Mutating a minibinder against ribosome-binding factor A

Target, ribosome-binding factor A from Candidatus Moranbacteria: MRITKVNELLRKLLGEIMEREMSLKPGVFITIAKVDTSRDLRYTRMFISVFPEQEAHYVSETLKKELAKIQKHLYSKLHMKPMPKISFEIDKTAEEADKVEKILKELF

Starting binder: SEEKKKVIEEIFSLMGAMQEVYDADSPDSEEKLRKLMQKLYDLGKKHSNILSDDGKEYLKTFKEFLEDDDMDAHEKNFLGMLMGMLFILDIENQ

Here is the predicted structure of the unmutated complex.
């Protein structure tokens, strides 16, 4: 099984779901820089880039509250045994901040 | 549109059938899941005109997984759910 391709598809799926389900205060933006999924497909960690960087704590606290609701909503729609348990980590590297800024330029 | 709604309903139906086969965990579950994955691919291919460029890339990637005979029942069911949801979200964004 090609776990790198699975991770790329999961990143796209989770990105779509987060865009639809999360409400962030105006001026705060996030992207999923990458995901890392266990080989048994039971756990997925999202690496989140935040813009502006100063909002990282706000986003972290918001994600803690919203992620359980997002995972529960996803589970109810699919009517399946649990999807991979989702966790996250805030990624503060300059390269990831640049990616978020590039995305914002394409949207605005 | 009615076309998009019907395709989405068919995708959900295939995903449901896969989940039932996976939950049954019978000796032939892997082969049944492979056949349902093939049907999901065939449905996406048949309606590729309503997929975005991203959706067409998902379809290409899904074909590569179908050619992989090393997947067990858990992996097949997981990929079926993942691809079904990606197709549905792609079609809804259109």
């Amino acid at each position: 099984m090609r776990i790198t391709k699975v991770n790329e598809l999961l990143r796209k799926l989770l990105g779509e779901i987060m865009e639809r389900e999360m409400s962030l205060k105006p001026g705060v933006f996030i992207t999923i820089a990458k995901v890392d999924t266990s080989r048994d497909l039971r756990y997925t960690r999202m690496f989140i880039s935040v813009f502006p960087e100063q909002e990282a704590h706000y986003v972290s606290e918001t994600l803690k509250k919203e992620l359980a609701k997002i995972q529960k909503h996803l589970y109810s729609k699919l009517h399946m045994k649990p999807m991979p348990k989702i966790s996250f980590e805030i990624d503060k590297t300059a390269e990831e901040a640049d990616k978020v800024e590039k995305i914002l330029k394409e949207l605005f | 549109s009615e076309e998009k709604k019907k395709v989405i309903e068919e995708i959900f139906s295939l995903m449901g059938a896969m989940q039932e086969v996976y939950d049954a965990d019978s000796p032939d579950s892997e082969e049944k899941l492979r056949k349902l994955m093939q049907k999901l691919y065939d449905l996406g291919k048949k309606h590729s005109n309503i997929l975005s460029d991203d959706g067409k890339e998902y379809l290409k990637t899904f074909k590569e997984f179908l050619e992989d005979d090393d997947m067990d029942a858990h992996e097949k069911n997981f990929l079926g759910m993942l691809m079904g949801m990606l197709f549905i979200l792609d079609i809804e964004n259109q």

All structures and binding effects here are computed predictions, and none has been checked by experiment.

1. Problem: The starting binder is the first reference. Its His74 and Glu75 touch target Leu41, while Asn77 and Met83 make little contact. Is the target predicted to be bound less tightly after p.His74Tyr/p.Glu75Gln/p.Asn77Met/p.Met83Val? Solution: No, more tightly, and this mutant becomes the reference. Tyr74 spreads across target Leu41, Arg42, Met80 and Pro82, Gln75 hydrogen-bonds to the target's Arg39 backbone, and Met77 rests on target Met80. Fuller coverage of these loops probably helps, though no mutation is isolated.

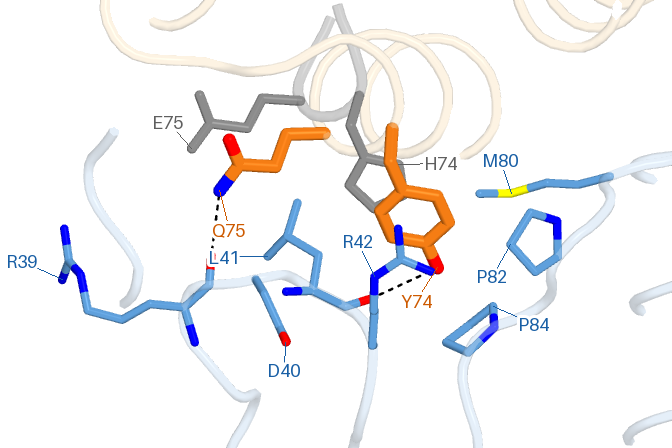
Binder p.His74Tyr/p.Glu75Gln near target Arg39, Leu41, Met80 and Pro82, with old side chains gray, new ones orange and target residues blue. Only one of the repeated predictions is pictured each time, with dashes for its possible hydrogen bonds; only those that persist from model to model count as bonds in the text.

2. Problem: Binder Leu82 and Leu86 lie against the target helix bearing Leu9 and Leu13. Does p.Leu82Tyr/p.Leu86Met improve predicted binding? Solution: No, it is far worse, and the reference stays. No reliable bound arrangement emerges. Tyrosine may be too bulky and polar for this leucine patch.

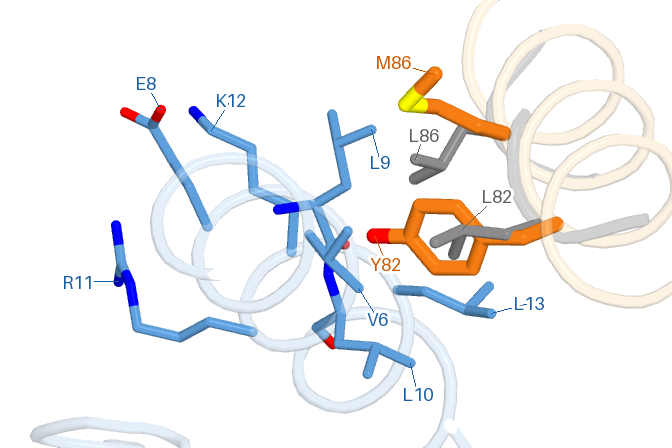
Binder p.Leu82Tyr/p.Leu86Met overlaid on the reference pose, near target Leu9, Leu10 and Leu13.

3. Problem: Binder Asp68 holds target Met1, Leu89 touches target Glu16, and Glu92 and Asn93 bond with target Arg20. What is the predicted effect of p.Asp68His/p.Leu89Phe/p.Glu92Ser/p.Asn93Gln on binding? Solution: Negative. Phe89 reaches target Leu13, Ile17 and Arg20, but the hydrogen bond to the target's Met1 backbone and the salt bridge to its Arg20 disappear. The extra packing apparently cannot compensate.

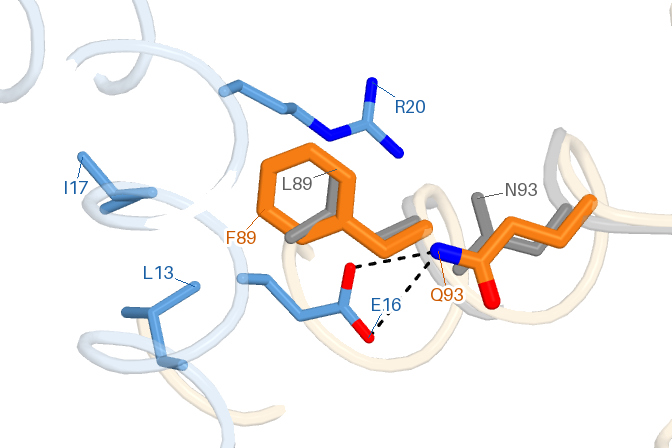
Binder p.Leu89Phe/p.Asn93Gln near target Leu13, Glu16, Ile17 and Arg20.

4. Problem: Binder Gln19 bonds to the target's Lys81 backbone, Phe78 and Leu82 flank target Leu10, and Glu92 pairs with target Arg20. Is modeled binding looser after p.Gln19Met/p.Phe78Tyr/p.Leu82Ala/p.Glu92Met? Solution: Yes, it is looser. Both polar links go, Tyr78 lacks the contact with target Met80, and Ala82 only grazes target Leu13. Alanine probably leaves the leucine patch underfilled.

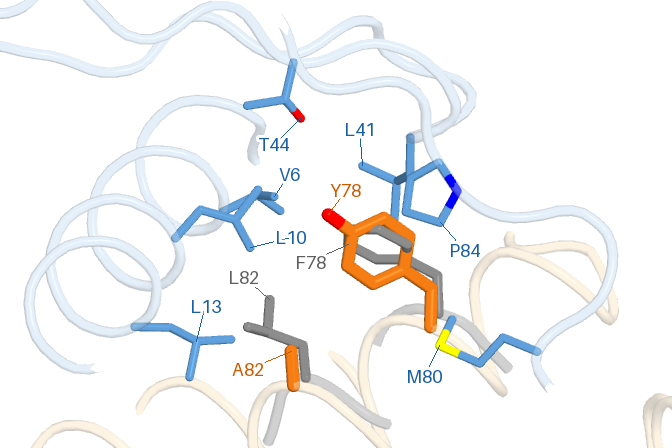
Binder p.Phe78Tyr/p.Leu82Ala near target Leu10, Leu13, Leu41 and Met80.

5. Problem: Binder Glu64 brushes target Arg2 and Lys5, and Tyr74 spans the target's Leu41 and Pro82 loops. Is p.Glu64Tyr/p.Tyr74Ile expected to bind better? Solution: No, far worse. Tyr64 gains a hydrogen bond to target Arg2, but Ile74 keeps only target Pro82. A short, branched side chain seems unable to bridge the loops.

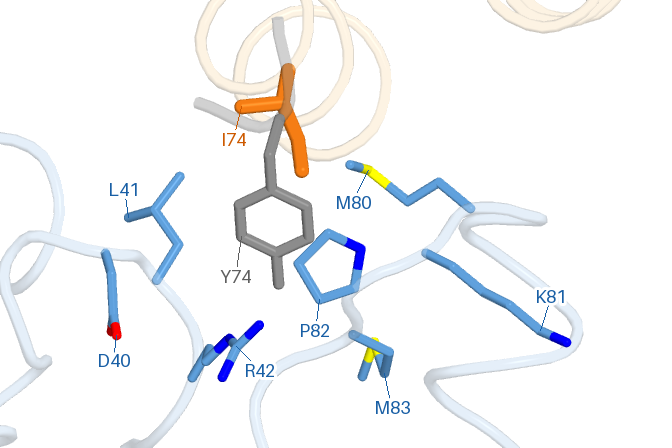
Binder p.Tyr74Ile near target Leu41, Arg42, Met80 and Pro82.

6. Problem: Binder Met71 touches target Met1, and Met85 touches target Leu13, Lys77 and Leu78. How does p.Met71Leu/p.Met85Gln affect predicted binding? Solution: Positively, making this the reference. Leu71 stays on target Met1, which binder Phe65 now also reaches, while Gln85 retains only target Lys77. These contacts do not readily explain the gain.

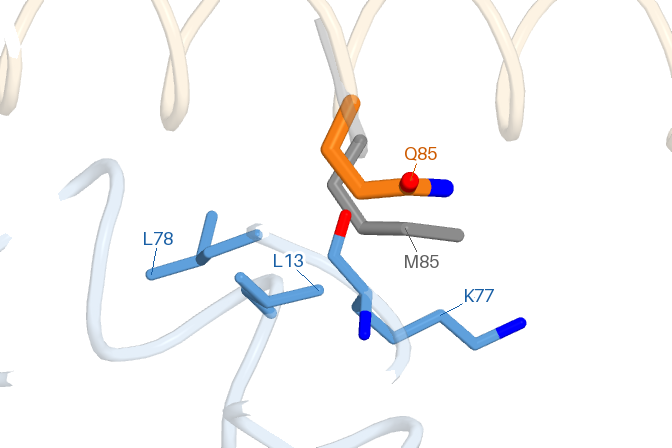
Binder p.Met85Gln near target Leu13, Lys77 and Leu78.

7. Problem: Binder Asp54 pairs with target Lys12, Leu71 touches target Met1, Tyr74 bridges the target loops, and Leu89 skims target Leu13. Does p.Asp54Gly/p.Leu71Val/p.Tyr74Glu/p.Leu89Ala loosen predicted binding? Solution: Yes, greatly. Gly54, Val71 and Ala89 make no lasting contact, and Glu74 keeps only target Pro82. Losing both the salt bridge and the ring's packing is a plausible cause.

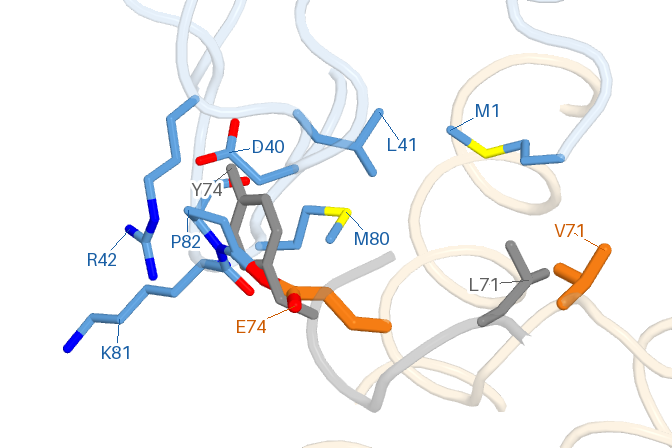
Binder p.Tyr74Glu/p.Leu71Val near target Met1, Leu41, Met80 and Pro82.

8. Problem: Binder Tyr74 and Phe78 cover target Leu41 and Met80, Leu82 meets the target's leucine patch, and Gln85 touches target Lys77. Does p.Tyr74Phe/p.Phe78Asp/p.Leu82Gln/p.Gln85Leu raise predicted affinity? Solution: No, it falls sharply, with no dependable docked structure. Asp78 and Gln82 would put charged and polar groups on a greasy surface, so this mutant says little about Phe74 itself.

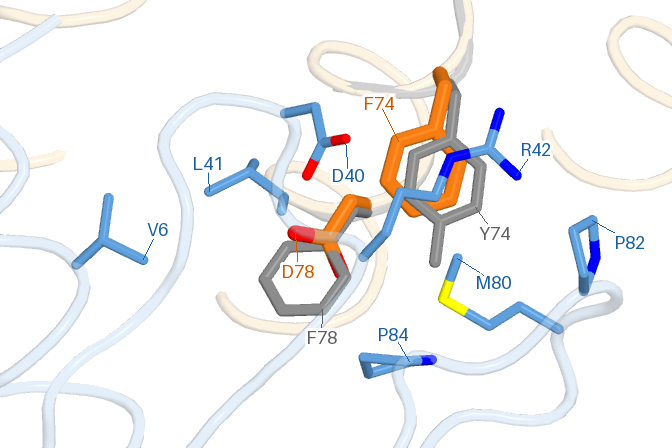
Binder p.Tyr74Phe/p.Phe78Asp overlaid on the reference pose, near target Leu41, Met80 and Pro84.

9. Problem: Binder Tyr22 touches target Pro82, Phe78 and Leu79 share target Leu41, and Leu89 makes light contact. What is the computed effect of p.Tyr22Leu/p.Phe78Tyr/p.Leu79Lys/p.Leu89Ala on binding? Solution: Strongly negative, and the binder cannot be placed with confidence. Mutant 4 still docks with Tyr78, so one suspect is Lys79, which would bring a charge against target Val6 and Leu41.

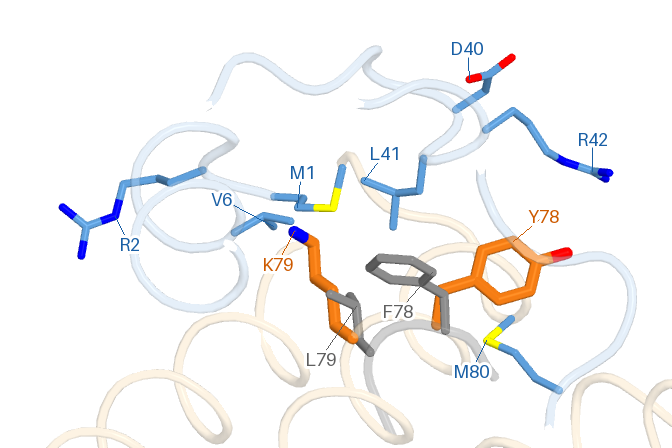
Binder p.Phe78Tyr/p.Leu79Lys overlaid on the reference pose, near target Val6, Leu41 and Met80.

10. Problem: Binder Leu71 touches target Met1, Gln75 bonds to the target's Arg39 backbone, Met77 rests on target Met80, and Val83 grazes target Leu9. Is predicted binding weaker after p.Leu71Met/p.Gln75Glu/p.Met77Asn/p.Val83Met? Solution: Yes, it is weaker. Among these restored starting residues, Asn77 and Met83 contact the target, but Met71 lets go and Glu75 lacks the hydrogen bond. Tyr74 is unchanged, so it is probably not the only useful earlier mutation.

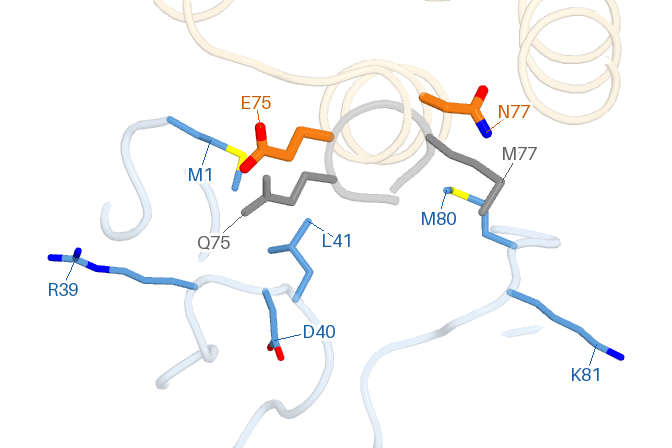
Binder p.Gln75Glu/p.Met77Asn near target Arg39, Leu41 and Met80.

11. Problem: Binder Phe65 covers target Met1, Lys5, Val6 and Leu9, and Leu82 covers target Leu9, Leu10 and Leu13. Does p.Phe65Gln/p.Leu82Tyr bind better in the model? Solution: No, far worse. As in mutant 2, which shares Tyr82, no trustworthy complex results. That suggests crowding at position 82, though Gln65 also gives up a nonpolar ring.

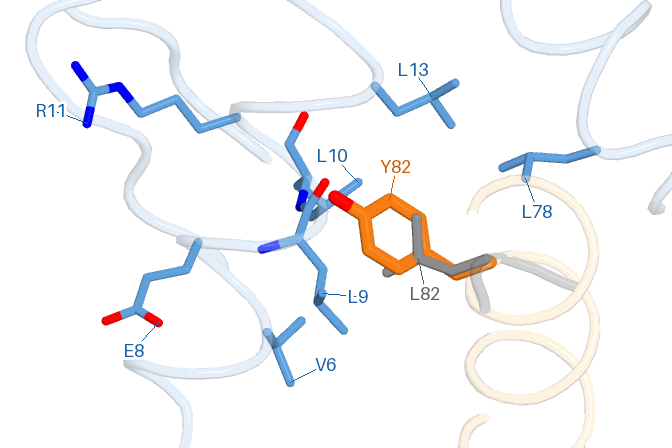
Binder p.Leu82Tyr overlaid on the reference pose, near target Leu9, Leu10 and Leu13.

12. Problem: Binder Thr61 touches target Lys5, and Leu89 skims target Leu13, Glu16 and Lys77. What is the predicted effect of p.Thr61Ile/p.Leu89Met on binding? Solution: Positive, and this mutant becomes the reference. Ile61 adds target Leu9, and Met89 settles against target Leu13 and Glu16. Together they probably extend the nonpolar cover along the target helix.

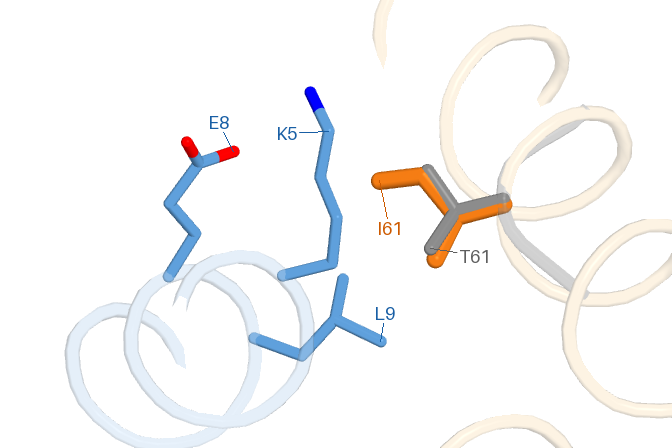
Binder p.Thr61Ile near target Lys5, Glu8 and Leu9.

13. Problem: Binder Phe12 brushes target His79, and Gln75 contacts target Arg39 and Leu41. Is the target expected to be held less tightly after p.Phe12Lys/p.Gln75Glu? Solution: Yes, less tightly. Lys12 makes no lasting contact, and Glu75 shifts to target Met1. Glutamate cannot donate a hydrogen bond as glutamine does and may be repelled by target Asp40, which also fits mutant 10.

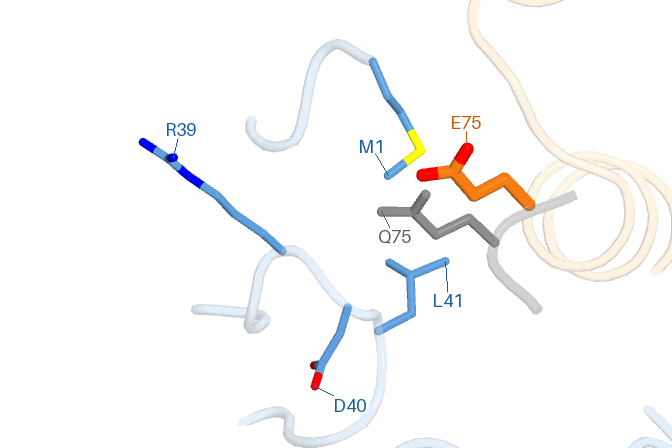
Binder p.Gln75Glu near target Met1, Arg39, Asp40 and Leu41.

14. Problem: Binder Asp54 pairs with target Lys12, Tyr74 bridges the target loops, Gln85 touches target Lys77, and Met89 lies on target Leu13. Does p.Asp54Glu/p.Tyr74Asp/p.Gln85Ile/p.Met89Leu improve computed binding? Solution: No, it is far worse. Glu54 preserves the salt bridge and Ile85 keeps target Lys77, but Leu89 loosens and Asp74 merely grazes target Met80. The missing ring is the likeliest cause.

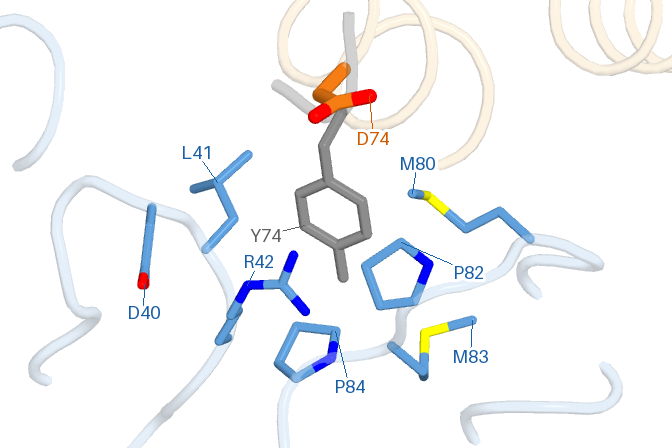
Binder p.Tyr74Asp near target Leu41, Arg42, Met80 and Pro82.

15. Problem: In the reference, Tyr74 also hydrogen-bonds to the target's Pro82 backbone, and Gln85 rests on target Lys77. What does p.Tyr74Asp/p.Gln85Ile alone do to predicted binding? Solution: The effect is strongly negative, so mutant 14's other mutations are not needed for a large loss. Ile85 keeps its contact while Asp74 hardly reaches the target, again pointing to position 74.

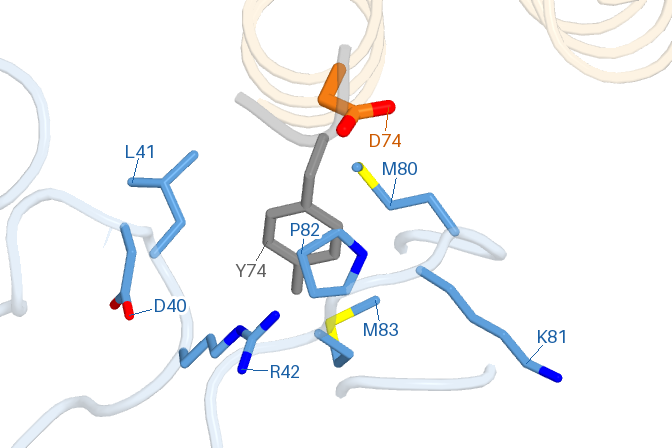
Binder p.Tyr74Asp near target Asp40, Leu41, Met80 and Pro82.

16. Problem: Binder Phe78 nestles among target Leu10, Leu41, Met80 and Pro84, and Leu86 touches target Leu9 and Leu13. Is modeled binding less tight after p.Phe78Lys/p.Leu86Met? Solution: Yes, much less tight. Met86 keeps its partners, but Lys78 turns to target Met83 and the Pro82 backbone. Its new hydrogen bond probably cannot make up for the vacated hydrophobic pocket.

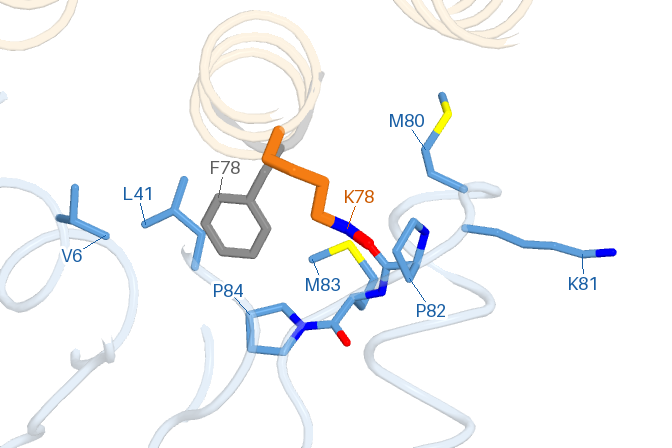
Binder p.Phe78Lys near target Leu41, Met80, Pro82 and Met83.

The best design is mutant 12, which carries forward the mutations of mutants 1 and 6 and is predicted to bind far better than the starting binder.

Final binder: SEEKKKVIEEIFSLMGAMQEVYDADSPDSEEKLRKLMQKLYDLGKKHSNILSDDGKEYLKIFKEFLEDDDLDAYQKMFLGMLVGQLFIMDIENQ

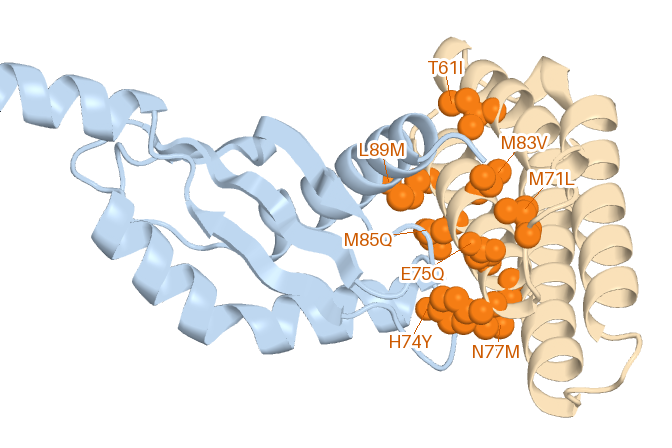
The final complex, with the target pale blue, the binder pale orange and side chains that differ from the start as orange spheres.

The predictions favor a nonpolar center on the binder's fourth helix: phenylalanine at 78 among target Leu10, Leu41, Met80 and Pro84, leucine at 79 on target Val6 and Leu41, and leucines at 82 and 86 on the target's leucine patch. Binder Phe65, Ile61 and Met89 extend this cover. At the target loops, they favor tyrosine at 74 for reach and neutral glutamine at 75 for a backbone hydrogen bond, with Met77 on target Met80. Around the rim, the favored binder has Asp54 paired with target Lys12, Asp68 and Leu71 on target Met1, and Gln85 on target Lys77.

The predictions disfavor charge at binder positions 78 and 79, a much larger, smaller or polar residue at 82, short or acidic residues at 74, and glutamate at 75. Every mutant combines mutations, so these preferences for single positions remain inferences.